# Nanobody variants against mycobacterial isoleucyl-tRNA synthetase

The target was isoleucyl-tRNA synthetase from Mycobacterium, the enzyme that attaches isoleucine to its tRNA. The sequence used may represent a single domain.

Target sequence: MAADPESTAALPDGAGLVVLDGTVTAELEAEGWAKDRIRELQELRKSTGLDVSDRIRVVMSVPAEREDWARTHRDLIAGEILATDFEFADLADGVAIGDGVRVSIEKT

The site combined a helical face with strands and nearby loops. The binder was a 115-residue nanobody, with binding loops CDR1, CDR2 and CDR3.

Starting nanobody sequence: QLQLVESGGGLVQAGGSMRLSCAASRNISNLIVGWHRQAPGKQRELVAKILLRITNYADSVKGRFTISRDNTKNTVYLQMNSLKVEDTAVYYCAAKEFLEEDSYWGQGTQVTVSS

This is the structural model for those sequences.
């Protein structure tokens, strides 16, 4: 493990040390953000009674300050929630899932 | 605060049909809305639920019951076809926000299916 900048942070899984600088920290935050959205969407799937294998179409409204993170991890999110179509758009009436994100989902 | 009022219950012969309505005091298009029922001496059970365009049904009613929504009237419906005596119960409408733990409940409407 590198012993570089003092931005080193402990990771939950004794992954040991991550060499953290501003760029690496931002990448970890973006990945964490995406994983939180995945968890929320999986809970939404369960709450609506979808089967574990059901495919969905998703429209996601993301705050401006999160657009880059959402775009970067779009395929990860879509894959984890079994979205056959996944697009970003403004939503007036979607379901709030967390961190200012709103979604609309439908079974394909 | 949200008020839910069920209507449409009553007496119907087995094999018949009936539609229940759940009128809401405000827009509920973004809520999880469900129909539950409680038969005498039994636990309350989920019958059907809807969020956005996604529906889910208890196995005992699949193919016979249909949940639907009219957003212009803030109303959710339960169309019940091919009714059986075992469908006799008080039917309750319930709604909740996805992230909230508590549901809002209506007072219920009696459905009695006679042979």
């Amino acid at each position: 493990m590198a012993a570089d900048p003092e931005s080193t942070a402990a990771l939950p899984d004794g992954a040991g040390l991550v060499v953290l600088d501003g760029t690496v920290t931002a990448e970890l935050e973006a990945e964490g953000w995406a994983k939180d959205r995945i968890r929320e969407l999986q809970e939404l799937r369960k709450s609506t009674g979808l089967d574990v294998s059901d495919r969905i179409r998703v429209v996601m409204s993301v705050p401006a300050e999160r657009e880059d993170w959402a775009r970067t991890h779009r395929d990860l999110i879509a894959g984890e929630i079994l979205a056959t179509d996944f697009e970003f758009a403004d939503l007036a009436d979607g379901v709030a899932i967390g961190d200012g994100v709103r979604v609309s989902i439908e079974k394909t | 605060q949200l008020q839910l009022v069920e209507s449409g219950g009553g007496l119907v012969q087995a094999g018949g049909s009936m539609r229940l309505s759940c009128a809401a005091s405000r827009n509920i298009s973004n809520l999880i809305v469900g129909w539950h029922r409680q038969a005498p001496g039994k636990q309350r059970e989920l019958v059907a639920k809807i969020l956005l365009r996604i529906t889910n049904y208890a196995d005992s009613v699949k193919g016979r019951f249909t949940i639907s929504r009219d957003n212009t009237k803030n109303t959710v419906y339960l169309q019940m076809n091919s009714l059986k005596v075992e469908d006799t119960a008080v039917y309750y409408c319930a709604a909740k926000e996805f992230l909230e733990e508590d549901s809002y409940w209506g007072q219920g409407t009696q459905v009695t299916v006679s042979s």

Residues were numbered sequentially along each chain, not by an antibody scheme. All structures and binding outcomes were computed predictions, not measurements.

At the start, the binder's Ile32 in CDR1 lay against target Ser47. In CDR2, Lys49 and Asn56 hydrogen-bonded to the backbones of target Ser47 and Gly49, respectively, and Arg53 paired with target Glu106. Binder Leu51, Leu52 and Ile54 covered a patch including target Thr48, Leu50, Val95 and Ile105. In CDR3, Phe98 spanned the target's helix and strand, while Leu99 rested on target Ile97. Each round tested a mutation on the baseline, the best design up to that point.

## CDR1 and CDR2 along the target's strands

Following the mutation of binder arginine 53 to serine in round 1, predicted binding was enhanced. Arg53 had formed a salt bridge with target Glu106, whereas serine only grazed Ile105 and Glu106. The contacts did not explain the gain, though a salt bridge may not repay the cost of desolvating and ordering a long, charged side chain. Ser53 entered the baseline.

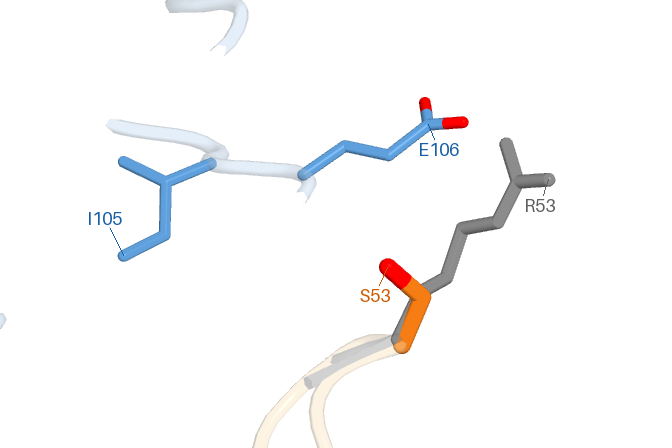
Binder arginine 53 (gray, the old side chain) to serine (orange, the new one), with target Ile105 and Glu106 in blue. Throughout, dashed lines are the polar contacts of just the one model drawn; the discussion ignores those that don't recur across predictions.

With binder asparagine 30 changed to threonine in round 2, modelled binding rose. Asn30 in CDR1 had only brushed target Asp93, Gly94, Val95 and Arg102. Threonine settled against Asp93, Gly94 and Val95, and binder Leu99 gained contact with target Ala96. The branched, partly nonpolar side chain probably fitted this junction of loop and strand better than the amide had. Thr30 was carried forward.

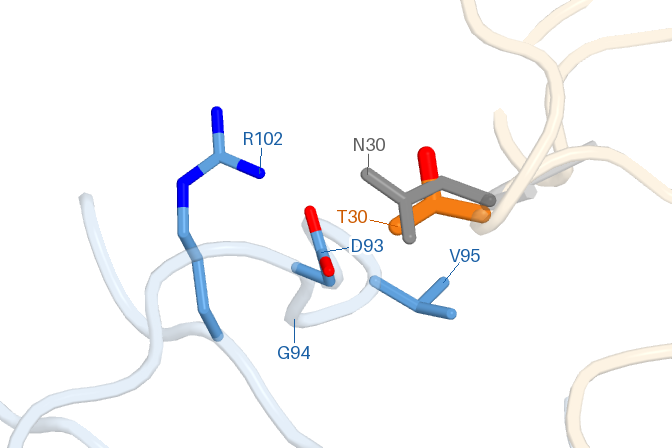
Binder asparagine 30 to threonine, beside target Asp93, Gly94, Val95 and Arg102.

In round 3, mutating binder serine 53 to glycine was predicted to lower binding. The light contacts with target Ile105 and Glu106 disappeared. Binder Leu52 also lost target Ile105, and binder Leu99 lost target Ala96. Glycine may have made CDR2 too flexible, so the advantage of serine over arginine did not seem to be smallness alone. The baseline kept Ser53.

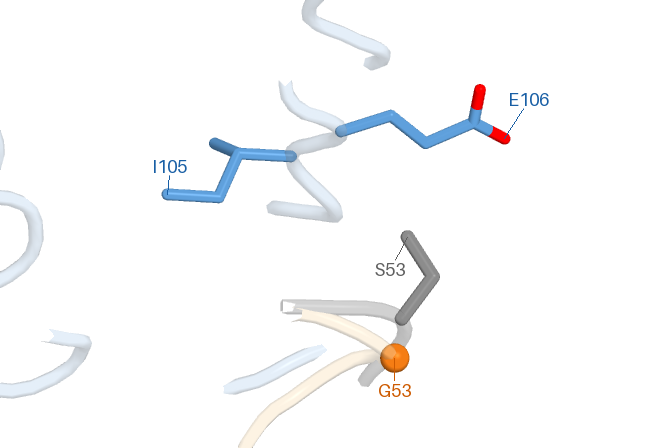
Binder serine 53 to glycine, near target Ile105 and Glu106.

Computed binding was stronger after round 4 changed binder leucine 52 to tryptophan. Leucine had lain against target Val95, Ser104 and Ile105. Tryptophan kept those partners and also reached Leu44 and Val103, suggesting that its broad ring filled more of the hydrophobic space between helix and strands. Binder Lys49 regained packing against target Thr48, as did binder Leu51 against target Val95, while binder Ile54 lost target Glu106. Trp52 joined the baseline.

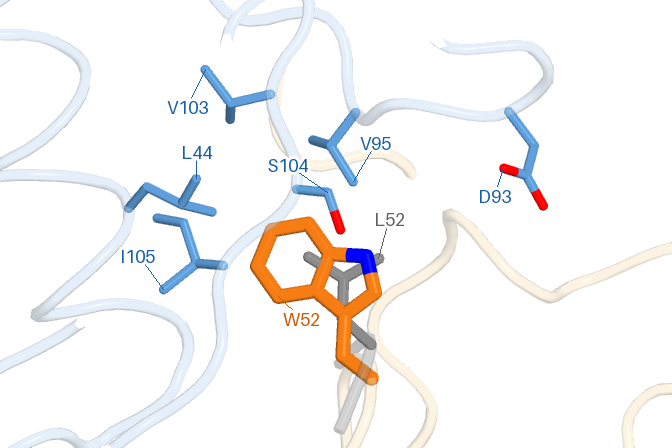
Binder leucine 52 to tryptophan, among target Leu44, Val95, Val103, Ser104 and Ile105.

## CDR3 at target Ala96 and Ile97

Following the mutation of binder leucine 99 to threonine in round 5, predicted binding was reduced. Leucine had covered target Ala96 and Ile97, but threonine retained only Ile97. A shorter, more polar side chain probably covered this nonpolar stretch of strand less well. Leu99 stayed.

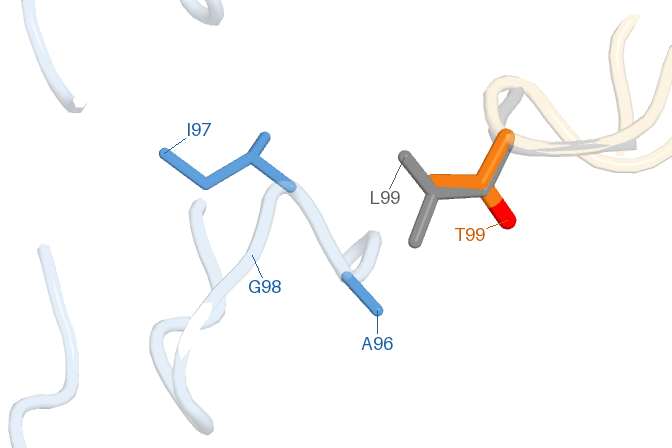
Binder leucine 99 to threonine, beside target Ala96, Ile97 and Gly98.

With binder leucine 99 mutated to glycine in round 6, expected binding fell. The packing against target Ala96 and Ile97 was gone, and no stable contact replaced it. This was consistent with a useful hydrophobic contribution from leucine, although added loop flexibility could also have mattered. The mutation was dropped.

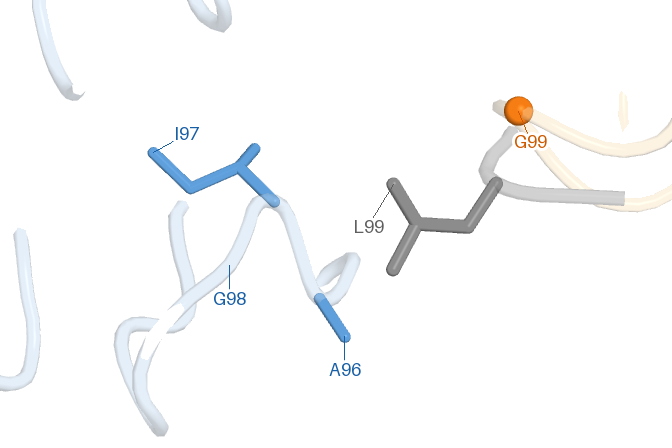
Binder leucine 99 to glycine, beside target Ala96, Ile97 and Gly98.

Changing binder leucine 99 to phenylalanine in round 7 was predicted to lower binding sharply. The variant could not be placed reliably on the target, leaving no new contacts to compare with leucine's at target Ala96 and Ile97. Hydrophobicity alone appeared insufficient, perhaps because a rigid ring could not fit where the branched chain had. The baseline was unchanged.

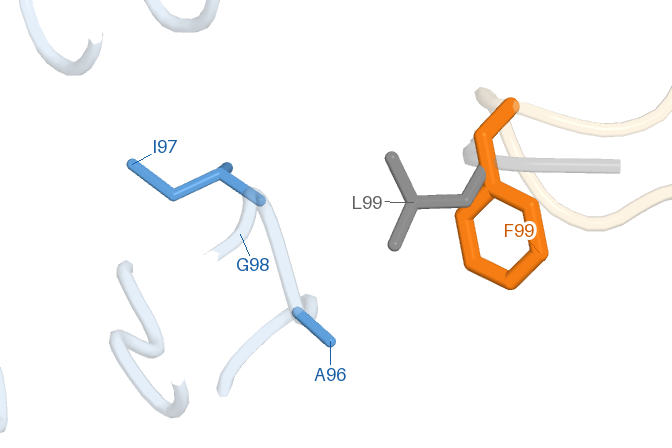
Binder leucine 99 to phenylalanine, with target Ala96, Ile97 and Gly98.

## Around the end of the target's helix

Modelled binding was much weaker after binder isoleucine 32 became valine in round 8. In the baseline, Ile32 made only glancing contact with target Ser47, and the valine variant had no dependable bound arrangement. That small contact did not explain so large a loss. Ile32 may have supported the binder's own loops, and it was retained.

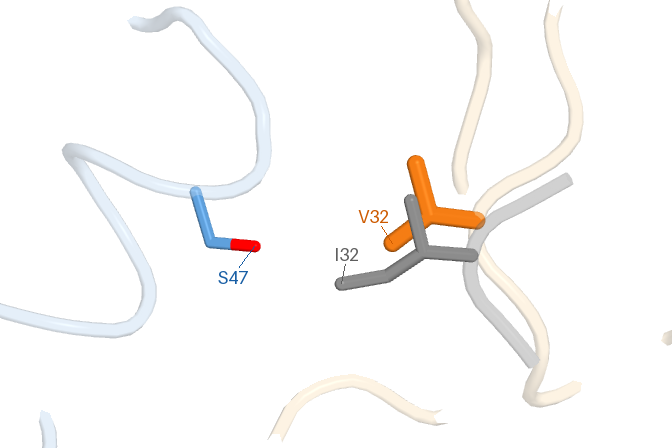
Binder isoleucine 32 to valine, with target Ser47.

Following the mutation of binder isoleucine 54 to glutamate in round 9, predicted binding was greatly reduced. Isoleucine had nestled against target Thr48, Leu50 and Ile105, whereas the variant's position on the target was uncertain. Burying a carboxylate against this largely nonpolar patch would probably have cost hydration with little in return. Ile54 remained.

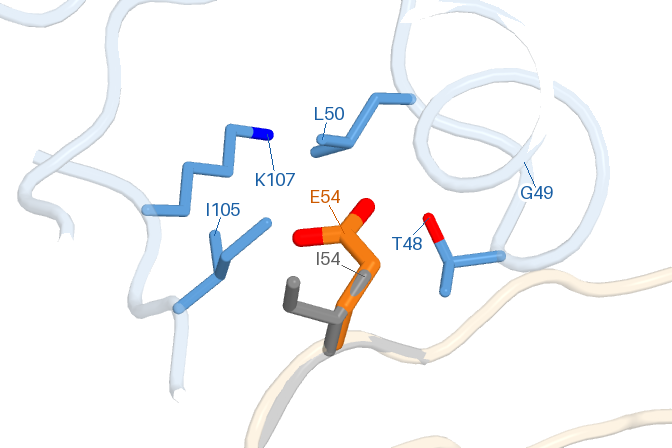
Binder isoleucine 54 to glutamate, overlaid on the earlier design's pose, with target Thr48, Gly49, Leu50, Ile105 and Lys107.

## CDR3 between helix and strand

With binder phenylalanine 98 changed to methionine in round 10, computed binding fell steeply. The ring had touched target Glu43, Leu44 and Ser47 on the helix and Val95 and Ile97 on the strand. Methionine yielded no trustworthy complex. Its flexible chain may have occupied this space without reproducing the fit of the flat ring. The baseline kept Phe98.

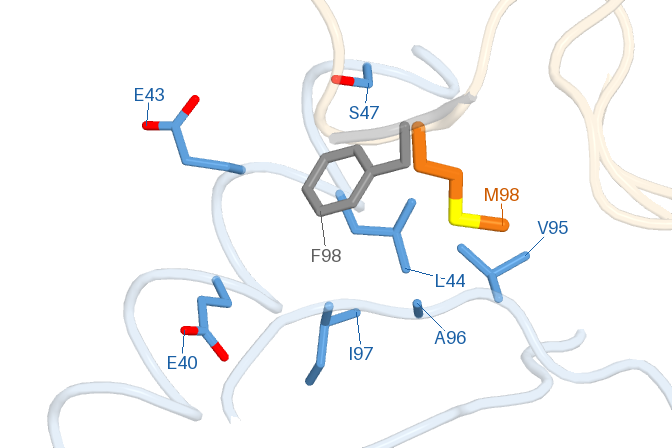
Binder phenylalanine 98 to methionine, overlaid on the earlier design's pose, with target Glu43, Leu44, Ser47, Val95 and Ile97.

In round 11, mutating binder phenylalanine 98 to tyrosine was predicted to lower binding greatly. Tyrosine kept contact with target Leu44, Ser47 and Val95 and added a hydrogen bond to the Leu44 backbone. However, it lost Glu43 and Ile97, and binder Leu99 lost target Ala96. Accommodating the hydroxyl seemed to cost more in packing than the new bond supplied. Tyrosine was not adopted.

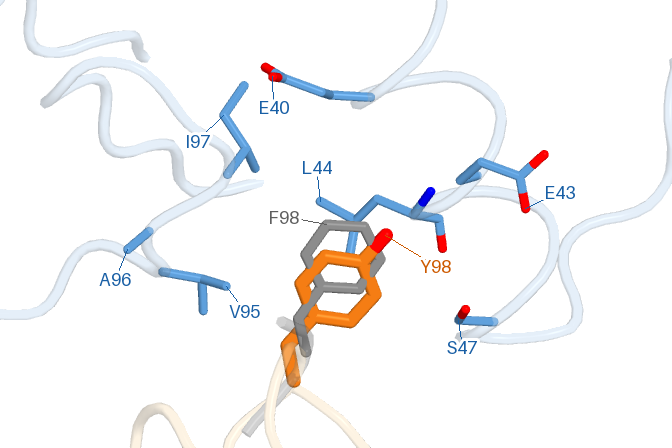
Binder phenylalanine 98 to tyrosine, among target Glu43, Leu44, Ser47, Val95, Ala96 and Ile97.

Expected binding was far weaker after round 12 changed binder leucine 99 to serine. Where leucine had met target Ala96 and Ile97, serine held no lasting contact, and binder Lys49 also lost its packing against target Thr48. A small polar group was presumably a poor match for this strand, although the contacts did not clearly explain why it fared worse than glycine. Leu99 was kept.

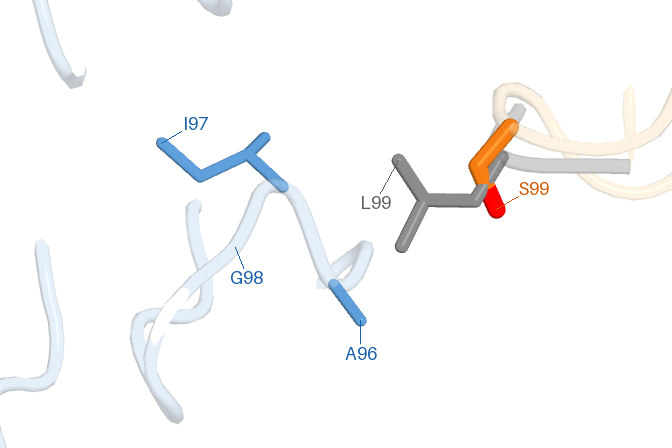
Binder leucine 99 to serine, beside target Ala96, Ile97 and Gly98.

## CDR2 at the target's Gly49 loop

Following the mutation of binder asparagine 56 to serine in round 13, predicted binding was enhanced. Asparagine had lain against target Gly49 and hydrogen-bonded to its backbone, while serine only skimmed Thr48 and Gly49. The contacts offered no explanation for the gain. Possibly the amide had been costly to desolvate or hold in place. Ser56 entered the baseline alongside Thr30, Trp52 and Ser53.

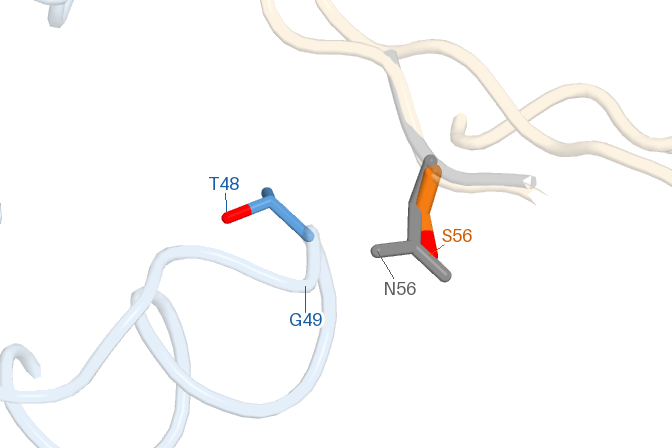
Binder asparagine 56 to serine, near target Thr48 and Gly49.

## The surface around target Leu44 and Val95

With binder phenylalanine 98 mutated to alanine in round 14, modelled binding stayed about level. The ring's packing across helix and strand was lost, but the Ala98 backbone hydrogen-bonded to target Ser47. Binder Leu99 left target Ala96 and picked up Glu43 and Leu44. Alanine may have left enough room for its neighbor to take over part of the ring's role, which bulkier replacements would have hindered. With no clear gain, Phe98 stayed.

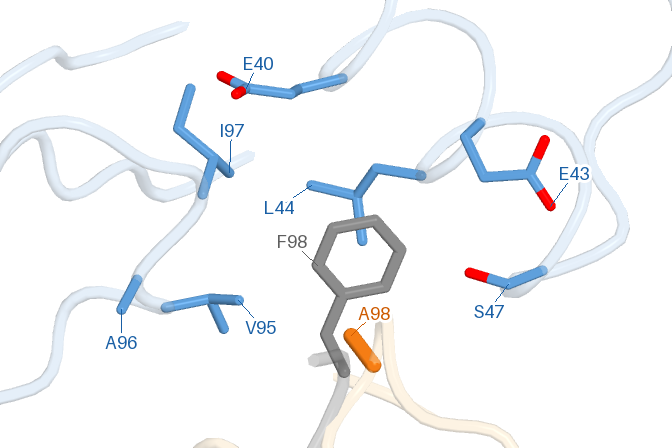
Binder phenylalanine 98 to alanine, among target Glu43, Leu44, Ser47, Val95, Ala96 and Ile97.

Round 15 introduced binder phenylalanine 98 to tyrosine again, now with Ser56 present, and this was predicted to lower binding. As before, tyrosine hydrogen-bonded to the backbone of target Leu44 but lost Glu43 and Ile97, while binder Leu99 lost target Ala96. The penalty was smaller than in round 11, a difference these contacts did not explain. The hydroxyl appeared unhelpful in both backgrounds, and the baseline stood.

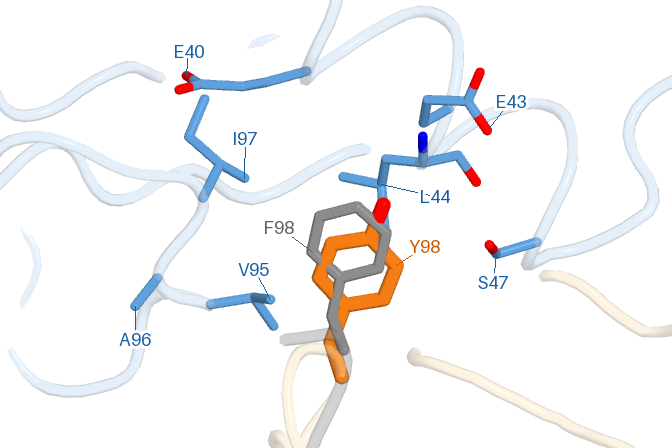
Binder phenylalanine 98 to tyrosine, with target Glu43, Leu44, Ser47, Val95, Ala96 and Ile97.

Computed binding was weaker after round 16 returned binder tryptophan 52 to leucine. Leucine held target Val95, Ser104 and Ile105 but no longer reached Leu44 or Val103. Binder Leu51 switched from target Val95 to Leu44, and binder Ile54 recovered target Glu106. These adjustments apparently could not replace the coverage of the larger ring, in agreement with round 4. Trp52 was retained.

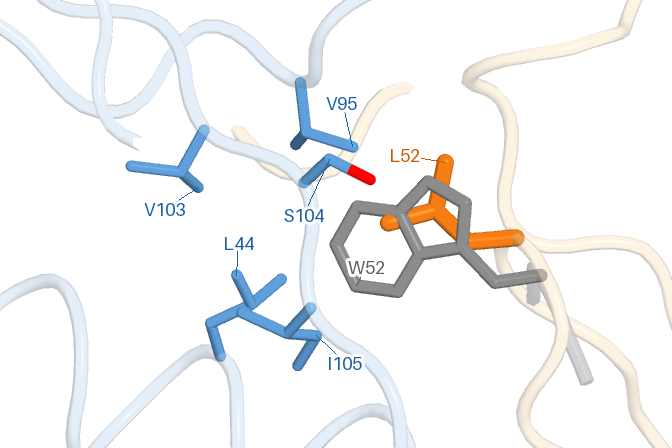
Binder tryptophan 52 to leucine, among target Leu44, Val95, Val103, Ser104 and Ile105.

Following the mutation of binder phenylalanine 98 to arginine in round 17, predicted binding was severely reduced. The variant had no reliable placement, so its contacts could not be read. Although the ring had touched target Glu43, its partners also included the hydrophobic Leu44, Val95 and Ile97, probably poor surroundings for a long, charged side chain. The mutation was discarded.

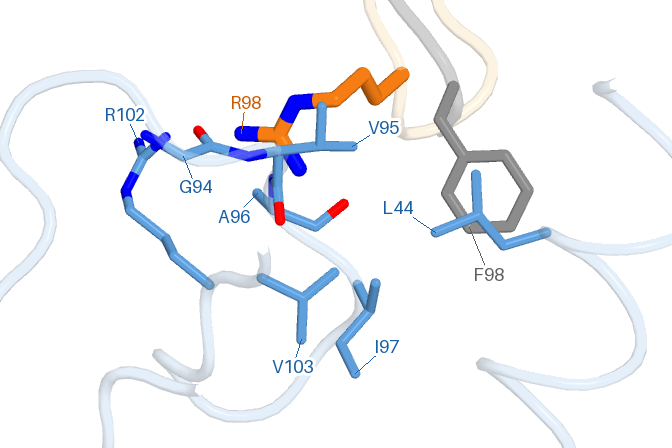
Binder phenylalanine 98 to arginine, overlaid on the earlier design's pose, with target Leu44, Val95, Ile97, Arg102 and Val103.

## The whole interface

The best design was the baseline set in round 13, whose predicted binding was far better than that of the start. It carried asparagine 30 to threonine, leucine 52 to tryptophan, arginine 53 to serine and asparagine 56 to serine, and its interface was modelled with confidence.

Final nanobody sequence: QLQLVESGGGLVQAGGSMRLSCAASRNISTLIVGWHRQAPGKQRELVAKILWSITSYADSVKGRFTISRDNTKNTVYLQMNSLKVEDTAVYYCAAKEFLEEDSYWGQGTQVTVSS

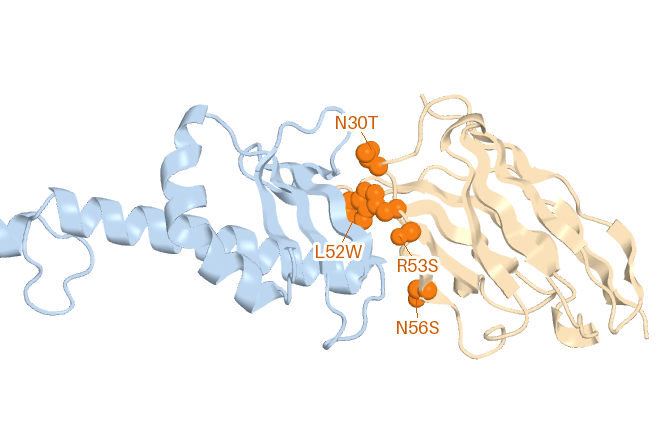
The final complex, with the target in pale blue, the binder in pale orange and the side chains that differ from the start as orange spheres.

The predictions favored a binder that laid well-fitted nonpolar side chains across the target's helix and strands. In CDR2, this meant a large aromatic at position 52, reaching target Leu44 and Val103, and isoleucine at 54 against target Thr48, Leu50 and Ile105. Binder Lys49 and Leu51 also contacted the end of the helix, but were never varied. In CDR3, leucine was preferred at 99, against target Ala96 and Ile97. Phenylalanine suited position 98, where only alanine matched it among the replacements tried, apparently with help from Leu99.

Around this core, the predictions favored threonine at binder position 30, isoleucine at 32 and serine at 53 and 56, even at the expense of a salt bridge or hydrogen bond. They argued against glutamate at 54, glycine at 53, valine at 32, and methionine, tyrosine or arginine at 98. At 99, they favored keeping a branched aliphatic side chain and avoiding small, polar or aromatic replacements.